Mutating a minibinder against pyruvate carboxylase subunit B

The target is pyruvate carboxylase subunit B from Geoglobus acetivorans, possibly a single domain of it.

Target sequence: MSVYHDLKKSLEKYFEDVREGGFSYKRIEWELDNLIYPYIGNFLATGDISRDEARELFRYCEERLKEFREDL

Starting binder sequence: GWREAAEELLGRYSPELAERVRRFLEKAERRGQENNVKLAVYLLLRGAGPEAEFFIEHLERQAERNPRVDPEVVRELREIAEEILEERRRA

Predicted complex (target, then binder):
Amino acid sequence: MSVYHDLKKSLEKYFEDVREGGFSYKRIEWELDNLIYPYIGNFLATGDISRDEARELFRYCEERLKEFREDL
Amino acid sequence: GWREAAEELLGRYSPELAERVRRFLEKAERRGQENNVKLAVYLLLRGAGPEAEFFIEHLERQAERNPRVDPEVVRELREIAEEILEERRRA
């Protein structure tokens, strides 16, 4: 399984669990900005995922984050 | 930021474990590995063990083939993960 697909699967699990846990938009946003995006960025910097793959992962995370805005 | 949030969570753990996690994070930073490990550590500390497990497994696979992922740091991350999970089970 590629690095991209491993990362995507891990992110899917992450969002499933924060949704079940009822986390606020602001808390999820903080975890993305401070923890998840730097993690993805490391594999982009090493060349283990392409720029297009990284963009797709970032876009996936931003789209999932929008789903929590109804808590505002 | 994240270090302050992690420190708040560490206050919920025994002083011995908290100090071990701090020493690990300092080591990871010196080896350029902080961004690889801080996600898993934070998730473990806040009680998200299953989510952290996925990221740890990914790092373990990468340590076998990716020179920018330090296998010693990842092995220690696994040890710390088990210690955090054990303390949470007892609480």

Every structure and outcome here is a computer prediction, with nothing measured in an assay.

What happens when Tyr42, in the binder's third helix, is mutated to Glu? The candidate ranks lower than the starting design, which remains the reference. The tyrosine lies against the target's Trp30, Glu31 and Leu35, whereas the mutant cannot be placed reliably on the target. Glutamate probably suits this spot poorly because it removes an aromatic surface and brings negative charge near Glu31.

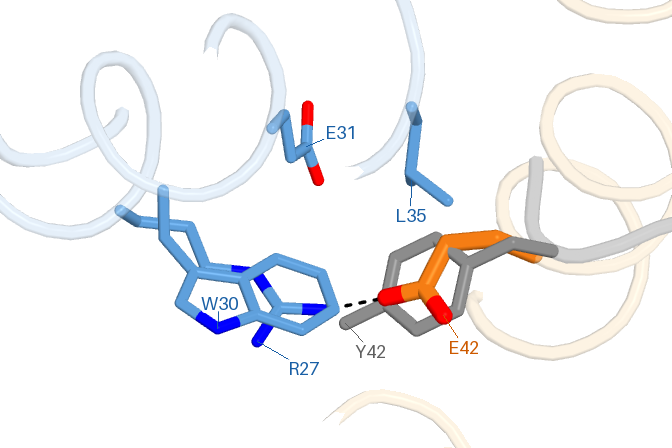
Tyr42 to Glu beside the target's Arg27, Trp30, Glu31 and Leu35, with the old side chain gray, the new one orange and target residues blue. Here and below, any dashes link polar atoms that lie close in one sampled model; some don't hold up in repeat predictions, and the text doesn't count them.

How does Leu59 to Met, in the binder's fourth helix, compare? It outperforms the reference in silico and takes its place. Both side chains rest against the target's Tyr39, so the contacts offer no clear explanation. The unbranched, flexible methionine may fit the ring more comfortably.

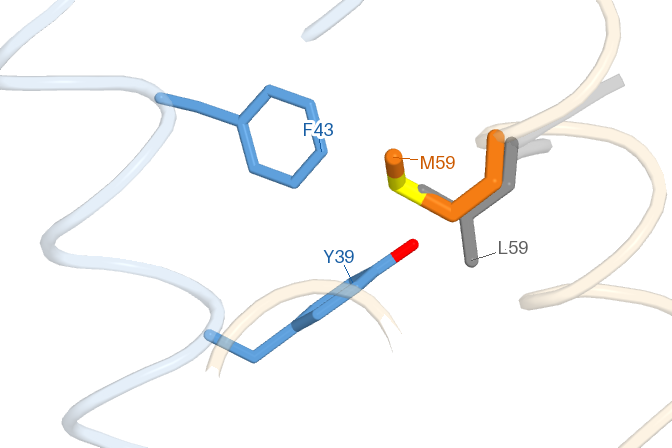
Leu59 to Met, with the target's Tyr39 and Phe43.

What does Lys38 to Arg do in the binder's third helix? This candidate ranks lower and is set aside. Arginine keeps the hydrogen bond to the backbone of the target's Asn34 and the contact with Leu35, but loses Pro38. The binder's His58 also stops leaning on the target's Tyr39. The charge is unchanged, so the slimmer tip of lysine may be what fits here.

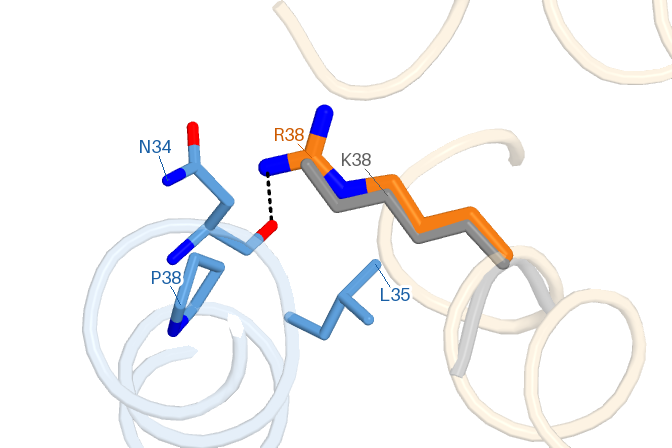
Lys38 to Arg, with the target's Asn34, Leu35 and Pro38.

How does the binder fare with Asn35 to Pro in its third helix and Glu51 to Lys in its fourth? It ranks far lower, and neither mutation is kept. In the reference, Asn35 only grazes the target's Pro38, Tyr39 and Asn42, while Glu51 sits against the similarly charged Asp17. The candidate has no dependable modelled position. Proline could disturb the helix, and lysine could be repelled by the target's Lys13, but their effects cannot be separated.

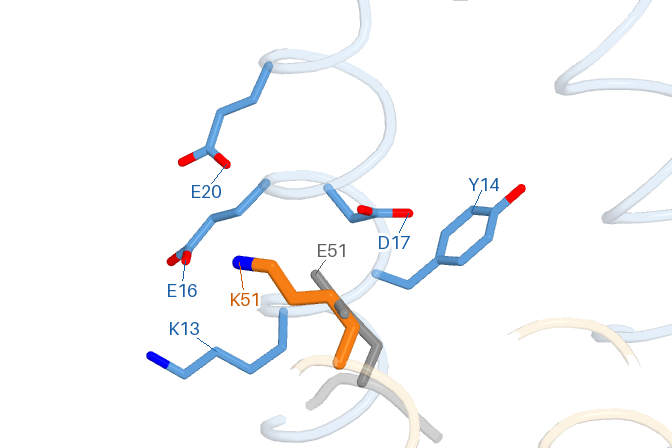
Glu51 to Lys, with the target's Lys13, Tyr14, Glu16, Asp17 and Glu20.

What about Glu51 to Asp on its own? The reference stays, as this candidate underperforms it by a wide margin in silico. The shorter acid leaves the target's Asp17 and finds no stable partner. New contacts form elsewhere, but the binder's Lys38, Phe54 and His58 part from the target's Pro38, Lys13 and Leu7, respectively. Aspartate seems to retain an awkward charge while giving up glutamate's packing.

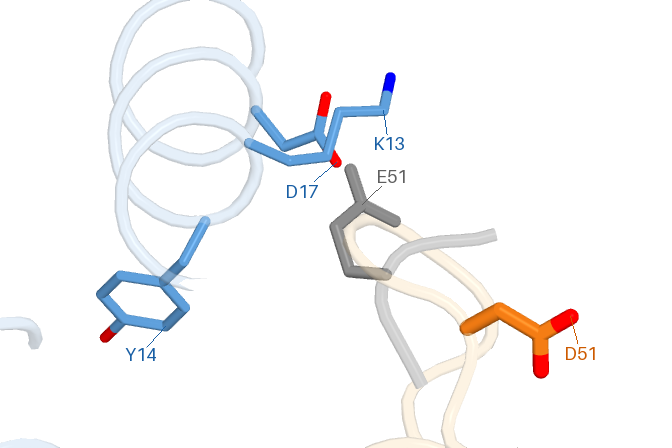
Glu51 to Asp, with the target's Lys13, Tyr14 and Asp17.

What follows from Arg61 to Asn, in the binder's fourth helix? The candidate ranks much lower and is dropped. Arginine forms a salt bridge with the target's Asp6, and with asparagine the predicted arrangement of the complex becomes uncertain. A short, neutral amide has neither the reach nor the charge for that pairing, which suggests the bridge helps anchor the helix.

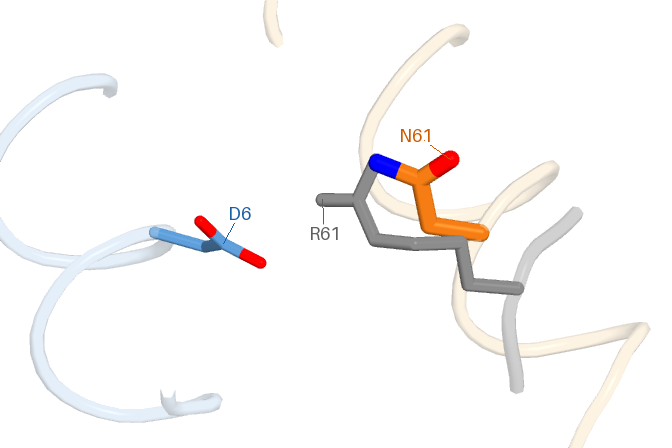
Arg61 to Asn, with the target's Asp6.

Where does Asn36 to Ser, in the binder's third helix, stand? It ranks lower, leaving the reference unchanged. Asparagine hydrogen-bonds to the target's Asn42, while serine merely brushes that residue and Tyr39. The binder's His58 also loses its packing against Tyr39. Serine is polar too, but is probably too short to preserve the bond.

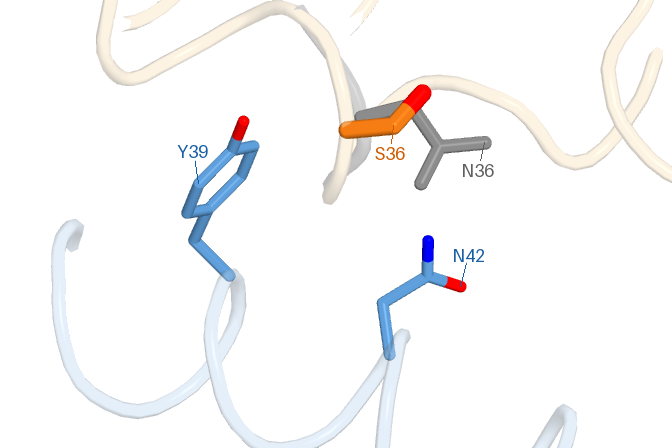
Asn36 to Ser, with the target's Tyr39 and Asn42.

What comes of pairing Glu51 to Ser with Phe54 to Glu, both in the binder's fourth helix? The pair ranks higher, and both mutations enter the reference. Where Glu51 crowded the target's Asp17 with like charge, Ser51 hydrogen-bonds to it through both backbone and side chain. Glu54 keeps the phenylalanine's contacts with the target's Ser10 and Lys13, and the binder's His58 gains a hydrogen bond to Tyr39. Relieving repulsion at Asp17 and placing an acid near Lys13 are both plausible benefits, though neither mutation is tested alone.

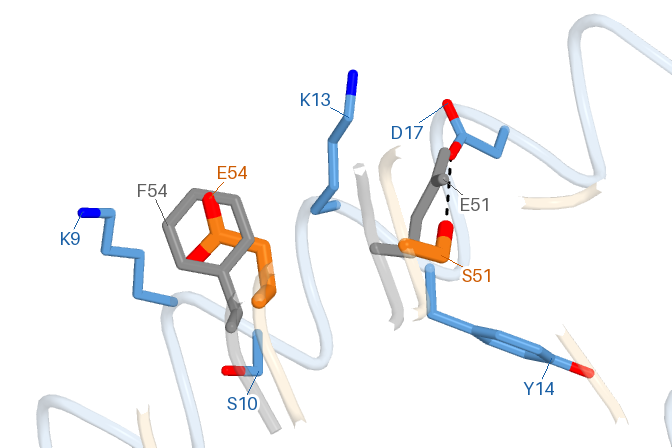
Glu51 to Ser and Phe54 to Glu, with the target's Lys9, Ser10, Lys13, Tyr14 and Asp17.

How does Phe55 to Leu, in the binder's fourth helix, combine with Arg68 to Tyr in the following loop? The candidate ranks about level with the reference and is not adopted. Leu55 still meets the target's Ser10 and Tyr39 but no longer Tyr14, and Tyr68 touches Thr46 as arginine did. The binder's His58 trades the target's Tyr39 and Phe43 for a hydrogen bond to Asp6, while its Glu54 reaches Lys9 and its Asn35 meets Asn42. Gains and losses may roughly cancel.

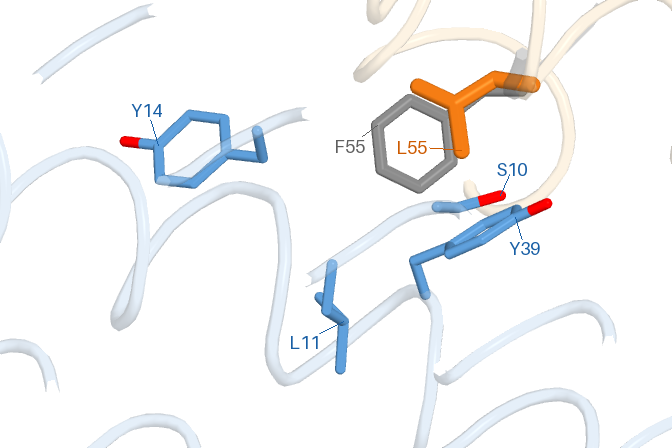
Phe55 to Leu, with the target's Ser10, Leu11, Tyr14 and Tyr39.

What is the effect of Ala5 to Leu, in the binder's first helix? This mutation underperforms in silico and is discarded. Either residue touches the target's Trp30. The binder's Tyr42 gains a hydrogen bond to the target's Glu31, but its Lys38 loses Pro38. A branched hydrophobic side chain may sit awkwardly against the tryptophan, although the contacts do not settle the cause.

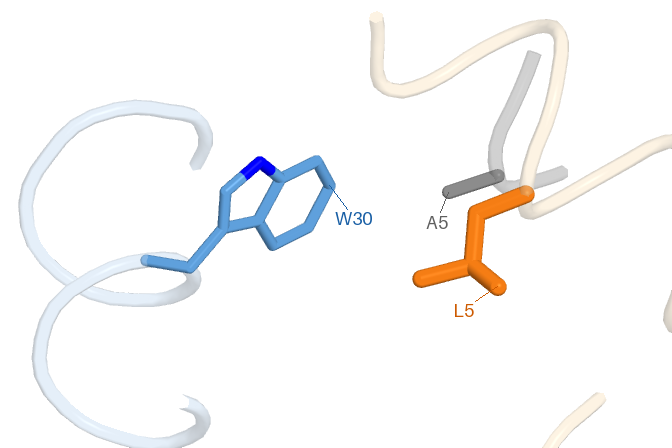
Ala5 to Leu, with the target's Trp30.

How does the binder respond to Met59 to Trp? It ranks lower, so methionine stays. In the current reference, Met59 lies against the target's Tyr39 and Phe43. Tryptophan keeps both and adds a hydrogen bond to Tyr39, but the binder's His58 loses its own bond to that tyrosine and its Lys38 leaves the target's Pro38. The large, rigid ring may gain its bond at the expense of other residues' fit.

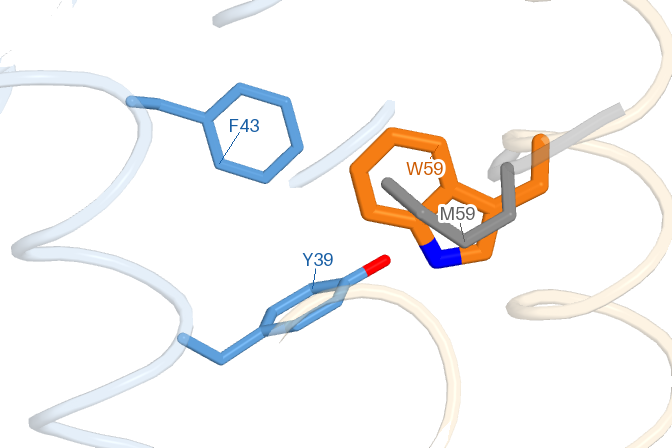
Met59 to Trp, with the target's Tyr39 and Phe43.

What if Trp2 in the binder's first helix and Leu39 in its third both become Phe? The result ranks far below the reference, and both mutations are left behind. Phe2 keeps the target's Leu35 but loses Trp30. Phe39 adds Tyr14 to the leucine's contacts with Leu35, Ile36 and Tyr39, while the binder's Lys38 slips off Pro38. Less cover for Trp30, crowding around position 39, or both could be responsible.

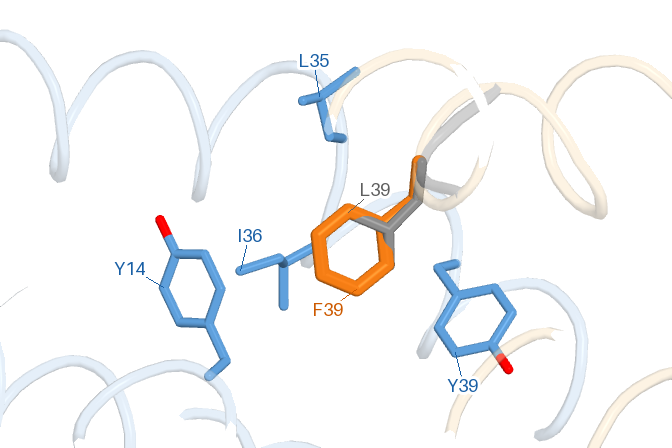
Leu39 to Phe, with the target's Tyr14, Leu35, Ile36 and Tyr39.

What does Phe55 to Met do to the binder? It underperforms the reference in silico, and phenylalanine is retained. The ring spans the target's Ser10, Tyr14 and Tyr39, whereas methionine touches only Ser10. The binder's Ser51 shifts its hydrogen bonding from the target's Asp17 to the backbone of Lys13, its Arg46 forms a salt bridge with Asp17, and its Lys38 loses Pro38. Since leucine held on to Tyr39 in a candidate that ranked level, contact with that ring may be particularly useful.

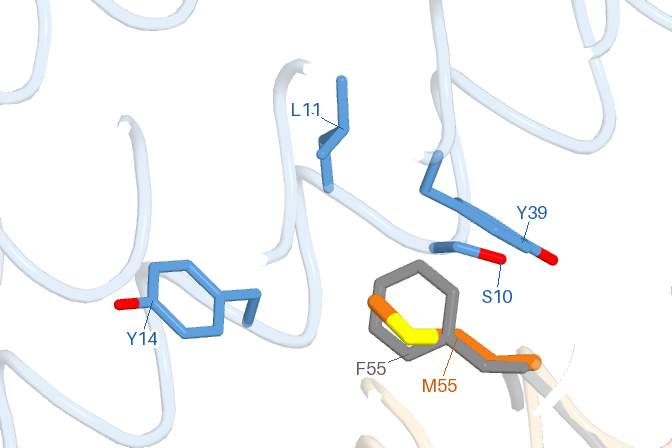
Phe55 to Met, with the target's Ser10, Leu11, Tyr14 and Tyr39.

Where does Arg68 to Leu, in the binder's loop, rank? It comes out about the same as the reference, which keeps its arginine. Leucine touches the target's Thr46 just as arginine does, though the binder's His58 loses its hydrogen bond to Tyr39. Together with the tyrosine variant, this suggests that position 68 does not need a positive charge.

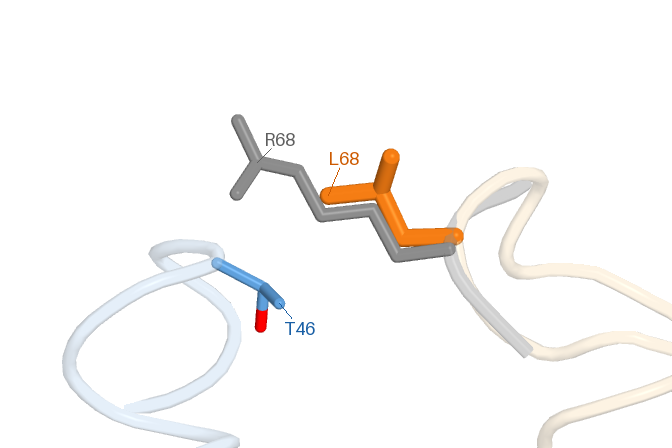
Arg68 to Leu, with the target's Thr46.

What happens with His58 to Asn, in the binder's fourth helix? The candidate ranks far higher and becomes the reference. Histidine lies against the target's Asp6, Leu7 and Phe43 and hydrogen-bonds to Tyr39. Asparagine gives up that packing but bonds to both Ser10 and Tyr39. The binder's Phe55 gains contact with the target's Leu11 and a backbone hydrogen bond to Tyr39, and its Ala48 reaches Phe23, although its Arg46 stops packing against Glu31. A compact amide can both donate and accept hydrogen bonds, so it likely suits these hydroxyl groups and may let the helix settle closer.

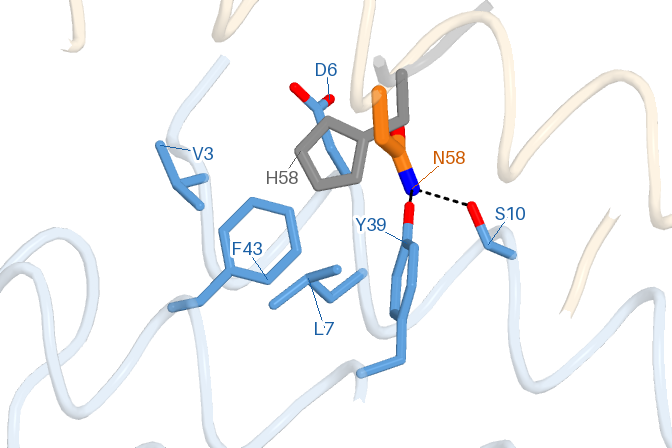
His58 to Asn, with the target's Val3, Asp6, Leu7, Ser10, Tyr39 and Phe43.

How does Asn35 to Gly, in the binder's third helix, turn out? It ranks much lower and is not carried forward. Asn35 now rests against the target's Pro38, and glycine exchanges this for a backbone hydrogen bond to Asn42. The binder's Lys38 and Ala48 lose the target's Pro38 and Phe23, respectively, while its Arg46 regains packing with Glu31. Having no side chain, glycine probably leaves Pro38 uncovered and loosens the helix.

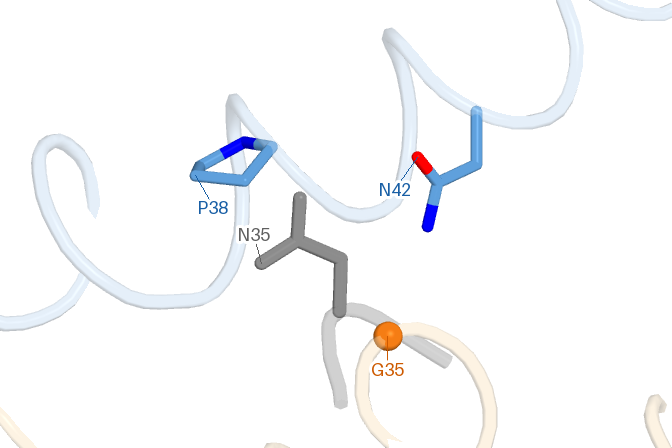
Asn35 to Gly, with the target's Pro38 and Asn42.

What about Asn35 to Ala together with Pro50 to Gly, in the binder's fourth helix? The ranking is essentially unchanged, and the reference stands. Ala35 preserves the contact with the target's Pro38, hinting that a methyl group is enough there. Gly50 replaces the proline's contacts with the target's Lys13 and Asp17 with a backbone hydrogen bond to Asp17, while the binder's Ser51 loses its side-chain bond to that residue. The mutations could also be offsetting each other.

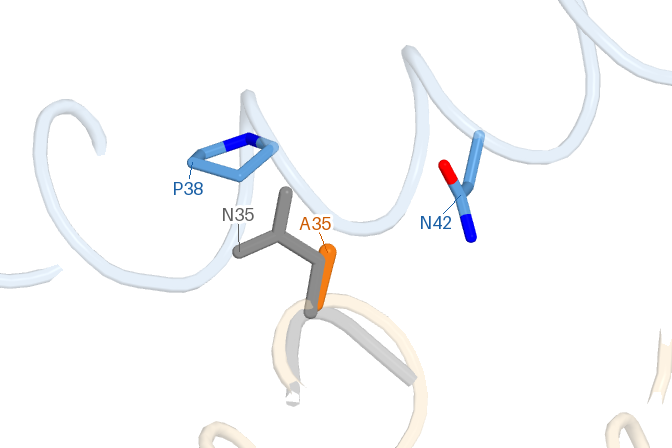
Asn35 to Ala, with the target's Pro38 and Asn42.

How does Ala5 to Gln compare, in the binder's first helix? It ranks alongside the reference, so alanine remains. Glutamine also touches the target's Trp30, and the binder's Arg46 picks up packing against Glu31. Size alone is therefore unlikely to explain the leucine result, and an unbranched side chain with a polar tip may be easier to accommodate.

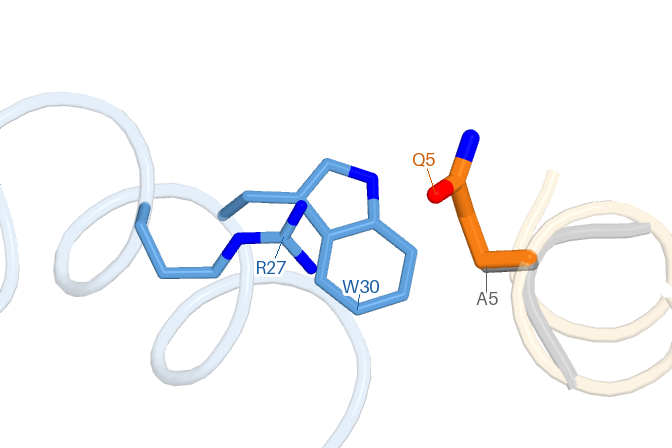
Ala5 to Gln, with the target's Arg27 and Trp30.

The best design overall carries Glu51 to Ser, Phe54 to Glu, His58 to Asn and Leu59 to Met, all in the binder's fourth helix. It ranks far higher than the starting design, and its interface is predicted with confidence.

Final binder sequence: GWREAAEELLGRYSPELAERVRRFLEKAERRGQENNVKLAVYLLLRGAGPSAEEFIENMERQAERNPRVDPEVVRELREIAEEILEERRRA

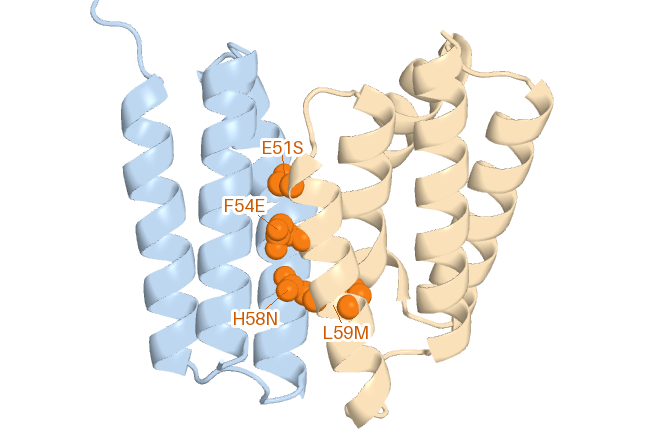
The final complex, with the target pale blue, the binder pale orange and the side chains that differ from the start as orange spheres.

For this target, the predictions favor a hydrophobic center with well-matched polar partners around it. The binder's Trp2, Leu39 and Tyr42 cover the target's Trp30, Leu35 and Ile36. The target's Tyr39 is a hub, met by Leu39, an aromatic ring at binder position 55 and a flexible methionine at 59. A small amide at 58, bonding to the target's Ser10 and Tyr39, gives the clearest gain from a single mutation.

Among the other polar positions, the predictions favor Arg61 opposite the target's Asp6, Asn36 opposite Asn42, and Lys38 beside Asn34 and Pro38. They also favor a small, neutral hydrogen-bond donor at 51, facing Asp17, in combination with Glu54 near Lys13. Position 35 appears to need at least a small side chain against Pro38, while 68 is tolerant and 5 accepts alanine or glutamine.

The changes to avoid, by these predictions, are an acid at 42, aspartate at 51, glycine at 35, leucine at 5, arginine at 38, methionine at 55, tryptophan at 59, and shorter side chains at 36 or 61. Proline at 35 with lysine at 51, and phenylalanine at both 2 and 39, are disfavored as pairs.